The target is a DUF5666 domain-containing protein from an Armatimonadota bacterium.

Target sequence: MLRKWLWLGVLAVATSAFAQTYTVQGSAGWGTAVNENGKPGFFRYEVKKIINNDTQKVALQGFFHFTAVNREERTEATVSLVKLTAYGQRITENEKVAEFKGLAVLSVVSPRGGKRVRGEVTVVVKDNRAPNVQEGAPDEILVRFVAGDSTKPFVFKGKVVRGDIVIFERHFPR

Starting nanobody, numbered sequentially along the chain: QVQLVESGGGLVQPGRSLRLSCAASGYTFSFLYMAWYRQAPGKQRELVASILPDGSTNYADSVKGRFTISRDNGKNTVYLQMNSLKPEDTAVYYCNVLLGDYWGQGTQVTVSS

Predicted structure:
């Protein structure tokens, strides 16, 4: 079995090497959120911060895709992460929240044509709903994109009506 | 390099009010999540209140209805209005910015008759 063999293989390999210890903090999600105006946003992402506990070096990895639809304006706006540049999270008894930032592209398609612009995205997600909780607040997503020195950001804030958001931390043993 | 500076703490009698301020400098583009924590002597640091840029808030049960968090996005500043203070609110209050995990040095609040 791969995990049992991995433990046995790690004992065979890891007893011959002092494997570094790592902390992985991250968030993943998929689904549909709805803003206060009833407009949908579709998201899929996985982002991670990998911390080498021995050297304190950090690696950031992931992807993020978000599409907002406005049927009245016949407009579709997609934010796609190009490079994750920062990630942070807080897990407490009362709150699971993550914020991440990166270089991104906003693509807008409308009856007047398409446009693509480079900028920076910042995303906040809240993991409010435990797997077996029938009650409680839904998961939340906030997406903010700013192009260059623009003063008018693209913003979507919604509650997840389908799908899930997970915020996690994992420690790899020595 | 982000620096957080808390102010507004002090010694007050029960039932009085204080307003805490936290100014962030060195990272001005987009702090989307900001919070107040507190730590009483001999206890763990606990979340008091948090706020998003649109004014969405979260509060610890022990302070709901008495404390109000607010923010000024133009100044990268978060506030904590503390009304009807109780001896149990005695703690060092810390400002936090989630992204980057920045903390201030704290401001002491003491509620004593």
């Amino acid at each position: 079995m791969l995990r049992k063999w991995l433990w046995l293989g790690v004992l065979a390999v890891a007893t011959s090497a002092f494997a570094q210890t790592y902390t992985v903090q991250g968030s993943a999600g998929w689904g549909t959120a709805v803003n206060e105006n009833g407009k949908p946003g579709f998201f899929r992402y996985e982002v991670k911060k990998i911390i080498n506990n021995d050297t304190q070096k950090v690696a950031l990895q992931g992807f993020f895709h978000f599409t907002a639809v406005n049927r009245e304006e016949r407009t579709e706006a997609t934010v796609s992460l190009v490079k994750l540049t920062a990630y942070g999270q807080r897990i407490t008894e009362n709150e699971k929240v993550a914020e991440f930032k990166g270089l991104a592209v906003l693509s807008v398609v409308s009856p007047r044509g398409g446009k693509r612009v480079r900028g920076e995205v910042t995303v906040v997600v809240k993991d409010n709903r435990a797997p077996n909780v029938q009650e409680g607040a839904p998961d939340e997503i906030l997406v903010r994109f700013v192009a260059g020195d623009s003063t008018k950001p693209f913003v979507f804030k919604g509650k997840v009506v389908r799908g899930d958001i997970v915020i996690f931390e994992r420690h790899f043993p020595r | 390099q982000v620096q957080l500076v808390e102010s507004g703490g002090g010694l007050v009698q029960p039932g009085r009010s204080l307003r805490l301020s936290c100014a962030a400098s060195g990272y001005t583009f987009s702090f989307l999540y900001m919070a107040w924590y507190r730590q009483a002597p001999g206890k763990q640091r606990e979340l008091v209140a948090s706020i998003l840029p649109d004014g969405s808030t979260n509060y610890a049960d022990s302070v709901k209805g008495r404390f109000t968090i607010s923010r000024d996005n133009g100044k990268n500043t978060v506030y904590l209005q503390m009304n009807s203070l109780k001896p149990e609110d005695t703690a060092v209050y810390y400002c936090n910015v989630l992204l980057g995990d920045y903390w201030g040095q704290g401001t002491q609040v003491t509620v004593s008759s």

All structures and binding outcomes here come from computation, not measurement.

The first mutant is Phe29Asp/Ser30Thr, in CDR1. Phe29 only grazes the target's Lys101, Glu120, Arg144 and Val146, while Ser30 hydrogen-bonds to Lys101. Predicted affinity rises sharply, and both substitutions are kept. Thr30 preserves the hydrogen bond, and Asp29 lies lightly against Arg144. Elsewhere, binder Leu98 gains contact with target Glu99, while binder Ser50 and Leu52 let go of Glu95 and Lys126, respectively. An acid probably suits this basic patch better than a poorly packed ring, though neither substitution is tested alone.

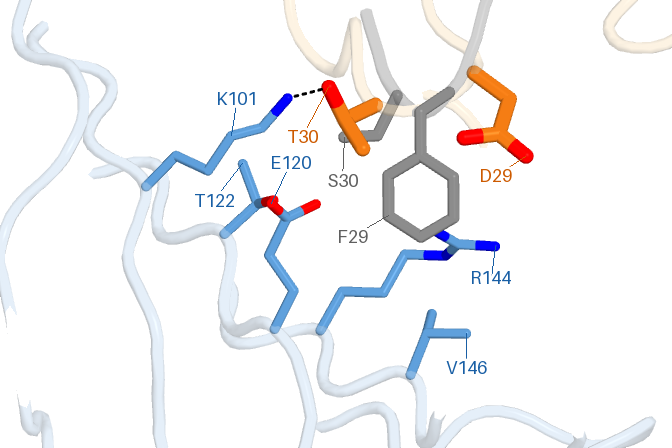
Phe29Asp/Ser30Thr near target Lys101, Glu120 and Arg144, with old side chains gray, new ones orange and target residues blue. These views use one predicted model apiece and draw its polar contacts as dashes; the discussion ignores those that don't recur across predictions.

Next comes Leu32Tyr/Asp54Glu. Leu32 makes a backbone hydrogen bond to the target's Glu99 and rests against Glu99, Thr122, Val124 and Arg144; Asp54, in CDR2, forms a salt bridge with Lys157. The mutant scores below the best design so far and is dropped. Tyr32 merely brushes Glu99 and Lys101, and binder Phe31 takes up contact with Thr122, Leu142 and Arg144. Glu54 keeps the salt bridge and adds packing with Leu142 and Lys157. The rearranged CDR1 may fit less well, but these mixed changes give no clear cause.

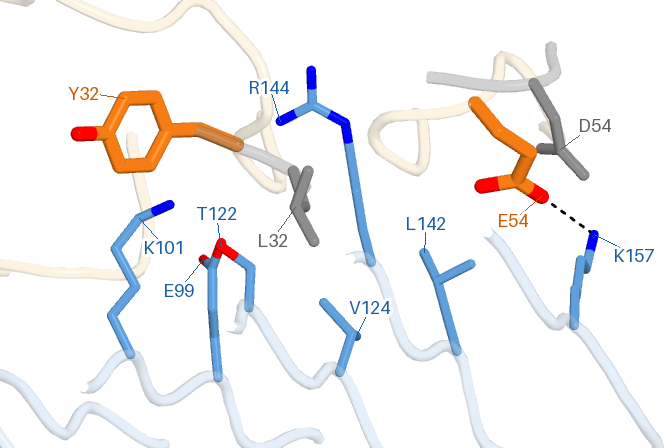
Leu32Tyr/Asp54Glu with target Glu99, Thr122, Val124, Leu142 and Lys157.

Ser50Asp/Asp101Tyr alters a serine at the fringe of the target's Glu95 and Lys126, and a CDR3 aspartate paired with the target's Arg90. Predicted affinity falls steeply, and the complex can no longer be modelled reliably. Tyrosine cannot replace the salt bridge, and Asp50 would bring a negative charge close to Glu95, so either could be responsible.

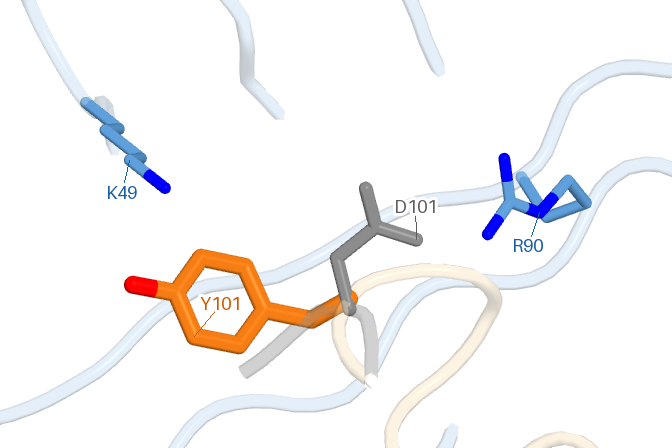
Asp101Tyr near target Lys49 and Arg90, with the mutant superimposed on the earlier design's pose.

Leu32Tyr returns in Leu32Tyr/Leu98Tyr. Leu32 again starts from its contacts around the target's Glu99, and Leu98, in CDR3, lies across two target strands, at Gly88 to Arg90 and Val97 to Glu99. This pair is far inferior by the score, with no dependable binding mode. Since Tyr32 still allowed a defined complex earlier, suspicion falls on Tyr98, whose ring may be too large for the leucine's site.

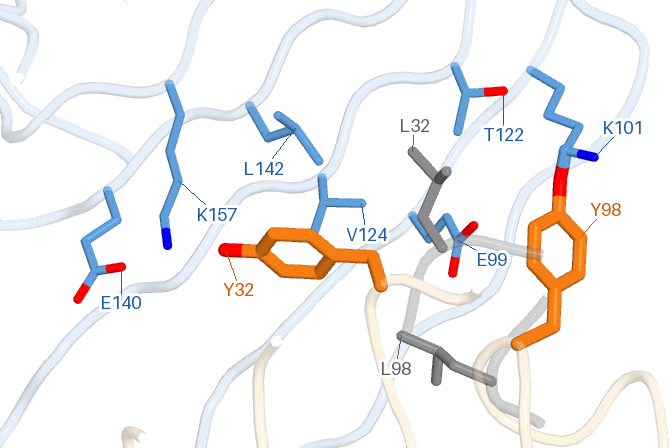
Leu32Tyr/Leu98Tyr, with target residues including Glu99, Lys101, Thr122 and Val124.

Leu52Glu/Leu98Tyr combines the same CDR3 substitution with one in CDR2, where Leu52 sits against the target's Val124 and Leu142. Predicted affinity decreases greatly, and the nanobody's placement is uncertain. The result fits a poor tolerance for Tyr98, but putting a carboxylate against two hydrophobic side chains could be costly in itself.

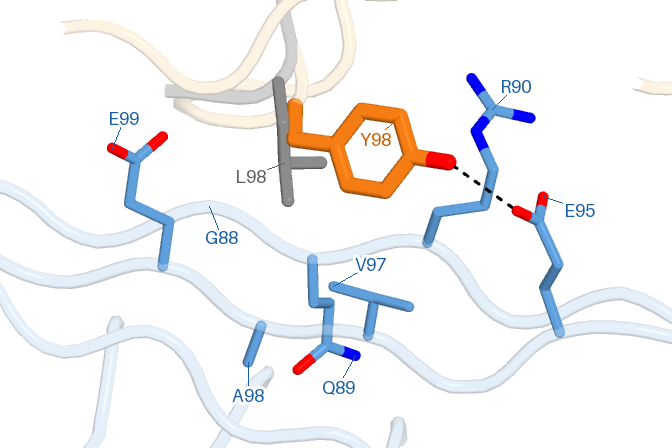
Leu98Tyr among target Gly88, Gln89, Arg90, Val97 and Glu99.

In Tyr33His/Leu99Phe, the original tyrosine hydrogen-bonds to the target's Glu95, covers Glu95 and Val97, and makes a backbone hydrogen bond to Glu99. The binder's Leu99 nestles among target Ala86, Tyr87, Glu99 and Lys101. The substitutions are expected to hurt badly, and no trustworthy pose emerges. Histidine may be too short to reach Glu95, and phenylalanine too bulky for the leucine's place.

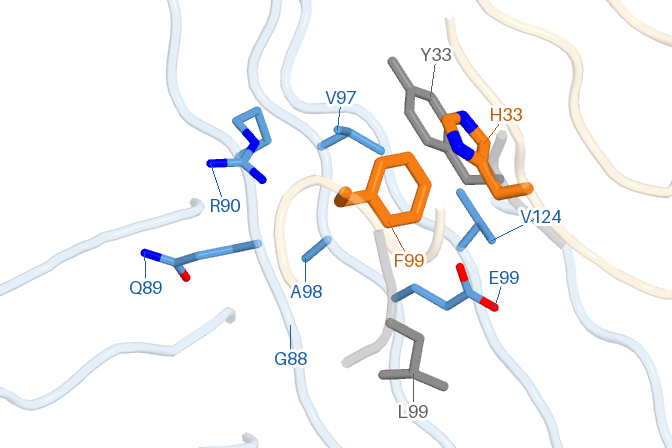
Tyr33His/Leu99Phe near target Gly88, Arg90, Val97 and Glu99, with the mutant overlaid on the earlier design's pose.

Tyr33Phe/Leu99Asp revisits those two residues, the tyrosine bonded to target Glu95 and the leucine beside target Ala86 and Tyr87. It scores far below the best design so far, again without a settled complex. Phenylalanine lacks the hydroxyl that can bond to Glu95, while aspartate trades nonpolar surface for a charge near the target's Glu99. Both are plausible penalties.

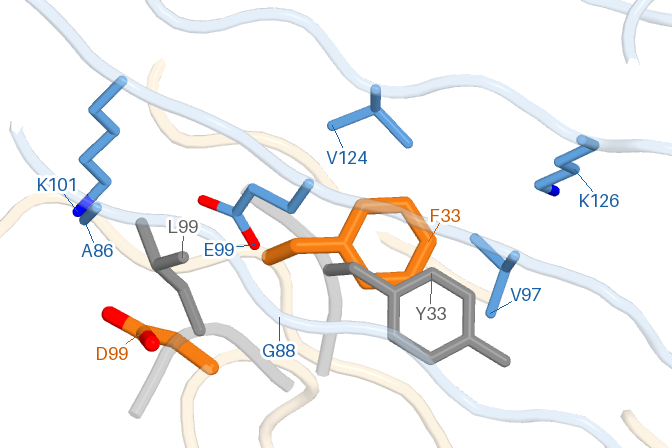
Tyr33Phe/Leu99Asp with target Ala86, Val97, Glu99 and Lys101.

Thr28Pro/Ser56Ile changes a CDR1 residue with no persistent target contact and a CDR2 serine that hydrogen-bonds to the target's Lys157. Predicted affinity falls a long way. Pro28 also stays clear of the target, and Ile56 leans on Lys157 without the hydrogen bond. The binder's Asp54 loses its salt bridge, Leu32 its contact with Arg144, and Leu98 its contact with Glu99. These scattered losses suggest a shifted fit, perhaps from proline constraining CDR1, but do not readily explain so large a drop.

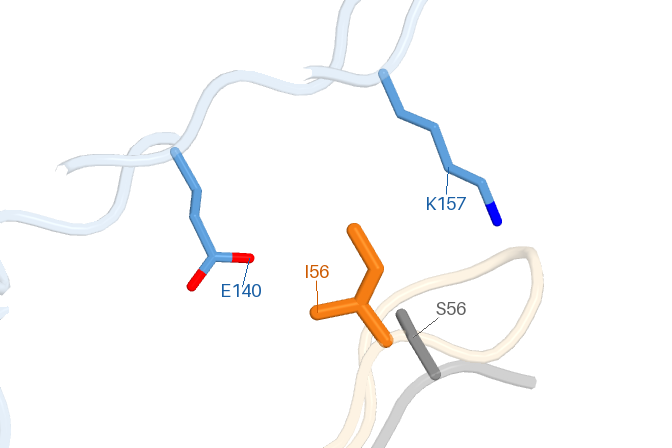
Ser56Ile beside target Glu140 and Lys157.

Thr30Gly/Leu98Gly removes the side chain that hydrogen-bonds to the target's Lys101 and the one spanning the strands around its Gln89 and Val97. Predicted affinity decreases markedly, and the docking is unreliable. Glycine supplies neither a hydroxyl nor packing surface, and may loosen both loops. Together with the tyrosine mutants, this suggests that position 98 needs roughly leucine's size.

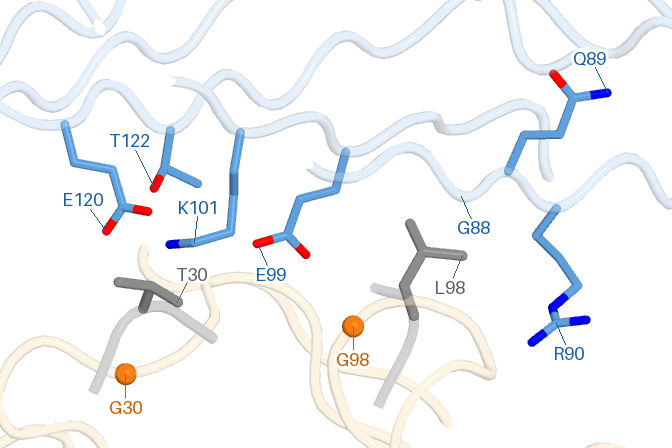
Thr30Gly/Leu98Gly with target Gly88, Gln89, Arg90, Glu99 and Lys101.

With Ser50His/Leu99Pro, the residues replaced are the serine skirting target Glu95 and Lys126 and the leucine against target Ala86, Tyr87, Glu99 and Lys101. The mutant is much inferior by the score and has no well-defined pose. Proline probably distorts the short CDR3 while giving up leucine's reach, and histidine may crowd the serine's position.

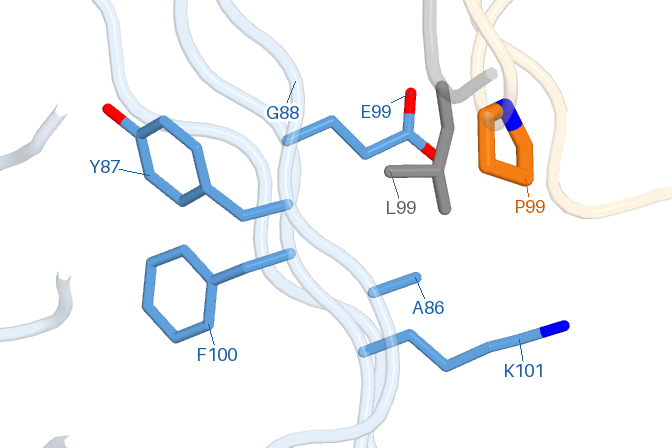
Leu99Pro near target Ala86, Tyr87, Glu99 and Lys101, with the mutant placed on the earlier design's pose.

Asp29Trp/Leu52Met acts on the aspartate at the edge of the target's Arg144 and the leucine touching its Val124 and Leu142. Predicted affinity falls heavily, leaving the binding mode unresolved. Methionine is the milder change, so the likelier cause is an aromatic ring returning to the basic patch, consistent with the first mutant. A need for leucine's branched shape remains possible.

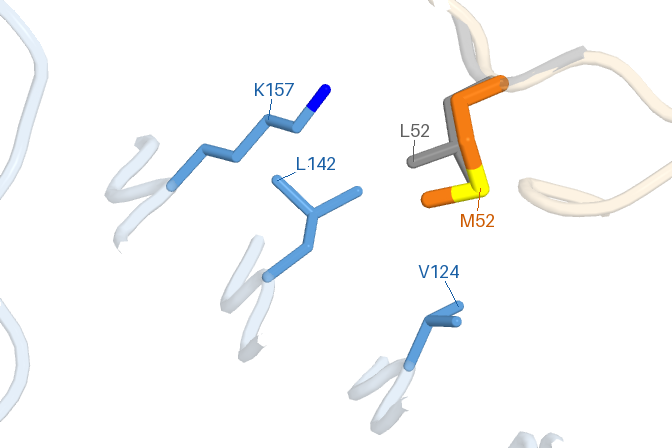
Leu52Met with target Val124, Leu142 and Lys157.

In Ser56Arg/Asn96Asp, the serine starts out hydrogen-bonded to the target's Lys157, and the CDR3 asparagine has only glancing contact with its Arg90. The pair is expected to hurt considerably, and no convincing complex forms in the prediction. Arg56 could repel Lys157. Asp96 looks complementary to Arg90, but the binder's Asp101 already pairs with that arginine, so another acid may bring little benefit.

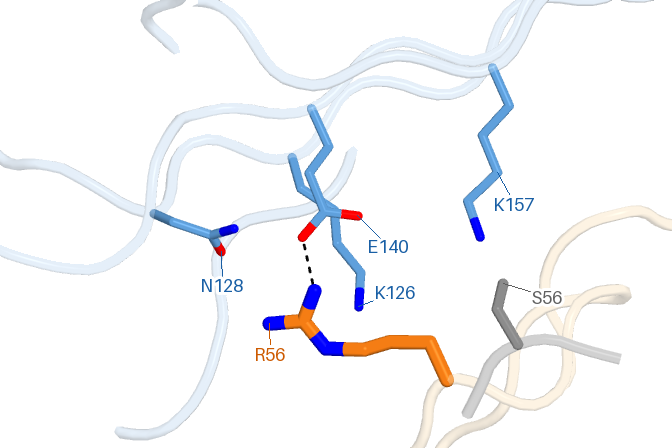
Ser56Arg near target Lys126, Asn128, Glu140 and Lys157.

Phe31Trp/Leu32Arg changes neighbours in CDR1. Phe31 hardly reaches the target's Glu99, whereas Leu32 has its backbone bond to Glu99 and contacts with Thr122, Val124 and Arg144. Predicted affinity increases greatly, and this becomes the best design so far. Trp31 spreads over the target's Thr122, Leu142, Val143 and Arg144, while Arg32 only skims Glu99. Binder Ser50 regains its hydrogen bond to Glu95, Leu52 meets Lys126, and Pro53 settles against Val124. Binder Asp54 and Ser56 lose their polar bonds to Lys157, and Leu98 leaves Val97. The broad indole probably covers this largely nonpolar patch better than Leu32 did, although Arg32 may contribute.

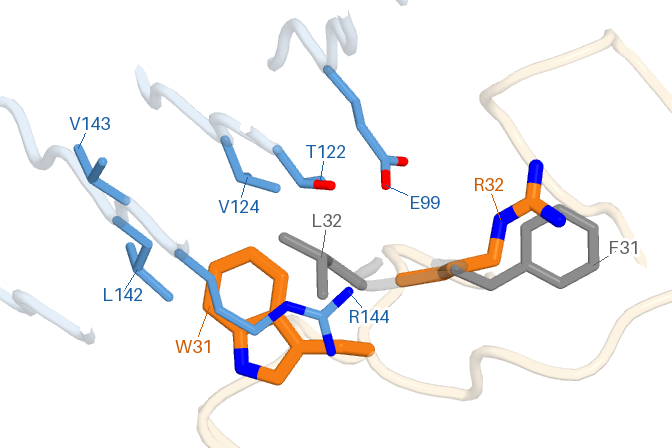
Phe31Trp/Leu32Arg with target Glu99, Thr122, Leu142, Val143 and Arg144.

On this new background comes Asn96Glu/Leu99Val. Asn96 now hydrogen-bonds to the target's Arg90, and Leu99 still contacts its Ala86, Tyr87, Glu99 and Lys101. The mutant scores below the best design so far and is not kept. Glu96 forms a salt bridge with Arg90, and binder Asn58 and Leu98 adjust their contacts around target Glu95 and Val97, but the shorter Val99 no longer reaches Lys101. Lost packing may outweigh the added charge pair, or an acid may simply be unwelcome at position 96.

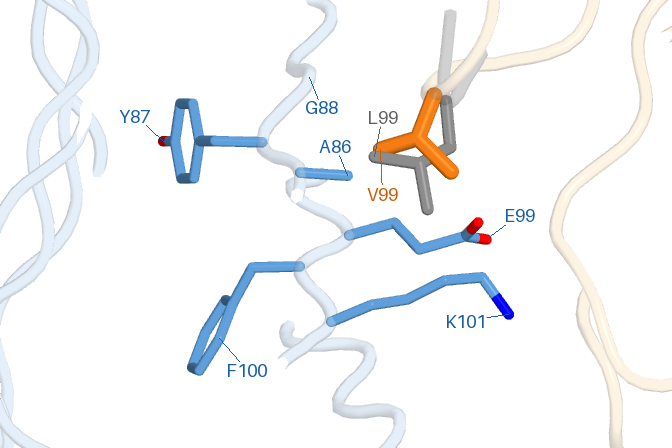
Leu99Val with target Ala86, Tyr87, Glu99 and Lys101.

Trp31Phe/Pro53Ser replaces the tryptophan covering the target's Thr122, Leu142, Val143 and Arg144, and the proline against its Val124 and Leu142. Predicted affinity falls sharply. Neither new residue holds a lasting contact with the target. Binder Asp29 loses a salt bridge to Arg144 and approaches the like-charged Glu120, while Arg32 packs against Glu99 but nears Arg144. Binder Tyr33 loses its backbone bond to Glu99, and framework Tyr37 its hydrogen bond to Arg90. Tryptophan and proline appear to steady the interface together, though their shares cannot be separated.

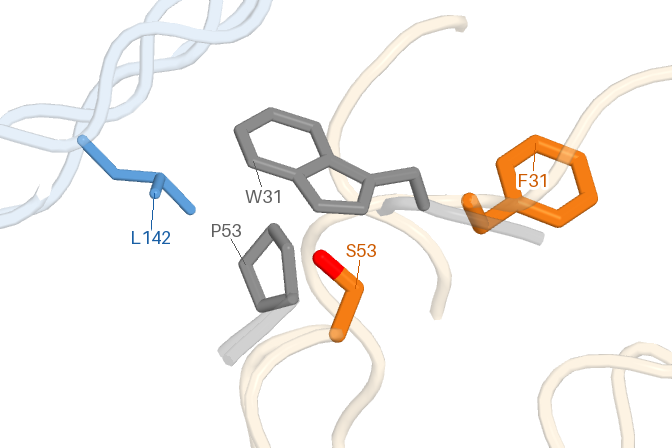
Trp31Phe/Pro53Ser near target Leu142, with the previous binder superimposed on the new pose.

The best design overall carries Phe29Asp/Ser30Thr/Phe31Trp/Leu32Arg, all in CDR1. It scores far above the starting nanobody, and its interface is predicted with confidence.

Final sequence: QVQLVESGGGLVQPGRSLRLSCAASGYTDTWRYMAWYRQAPGKQRELVASILPDGSTNYADSVKGRFTISRDNGKNTVYLQMNSLKPEDTAVYYCNVLLGDYWGQGTQVTVSS

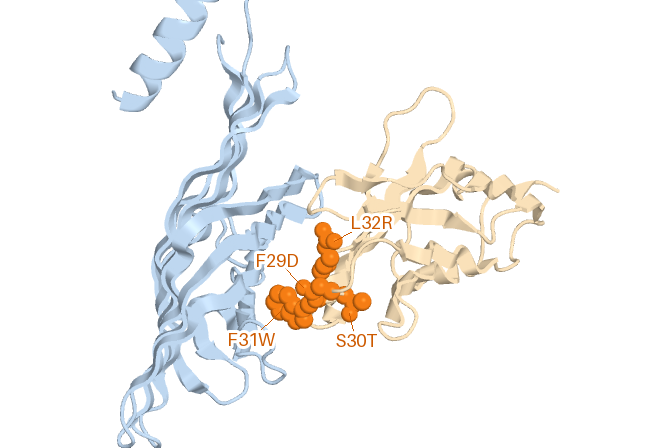
The final complex, with the target pale blue, the binder pale orange and side chains that differ from the start as orange spheres.

The predictions favor a binder that lays hydrophobic side chains across the target's strands and matches the charges around them. In CDR1, that means an acid at position 29, which in the final model bridges target Lys101 and Arg144, and a broad aromatic, Trp31, over Thr122, Leu142 and Arg144. Binder Leu52 and Pro53 extend the packing over Val124. In CDR3, leucine-sized side chains are favored at position 98, against target Gly88 to Arg90, and at position 99, between Ala86 and Lys101. The target's Glu95 takes hydrogen bonds from binder Tyr33 and Ser50, and its Arg90 is held by Tyr37, Asn96 and the acid Asp101. Binder Leu32 and the polar bonds to target Lys157 can be given up when other contacts compensate.

Because every mutant changes two residues, the warnings are inferences too. The predictions argue against aromatics at binder position 29, resizing either CDR3 leucine, placing charge against the hydrophobic patch, crowding position 50 or 56, and removing the partners of target Glu95 and Arg90. An extra salt bridge does not by itself ensure higher predicted affinity.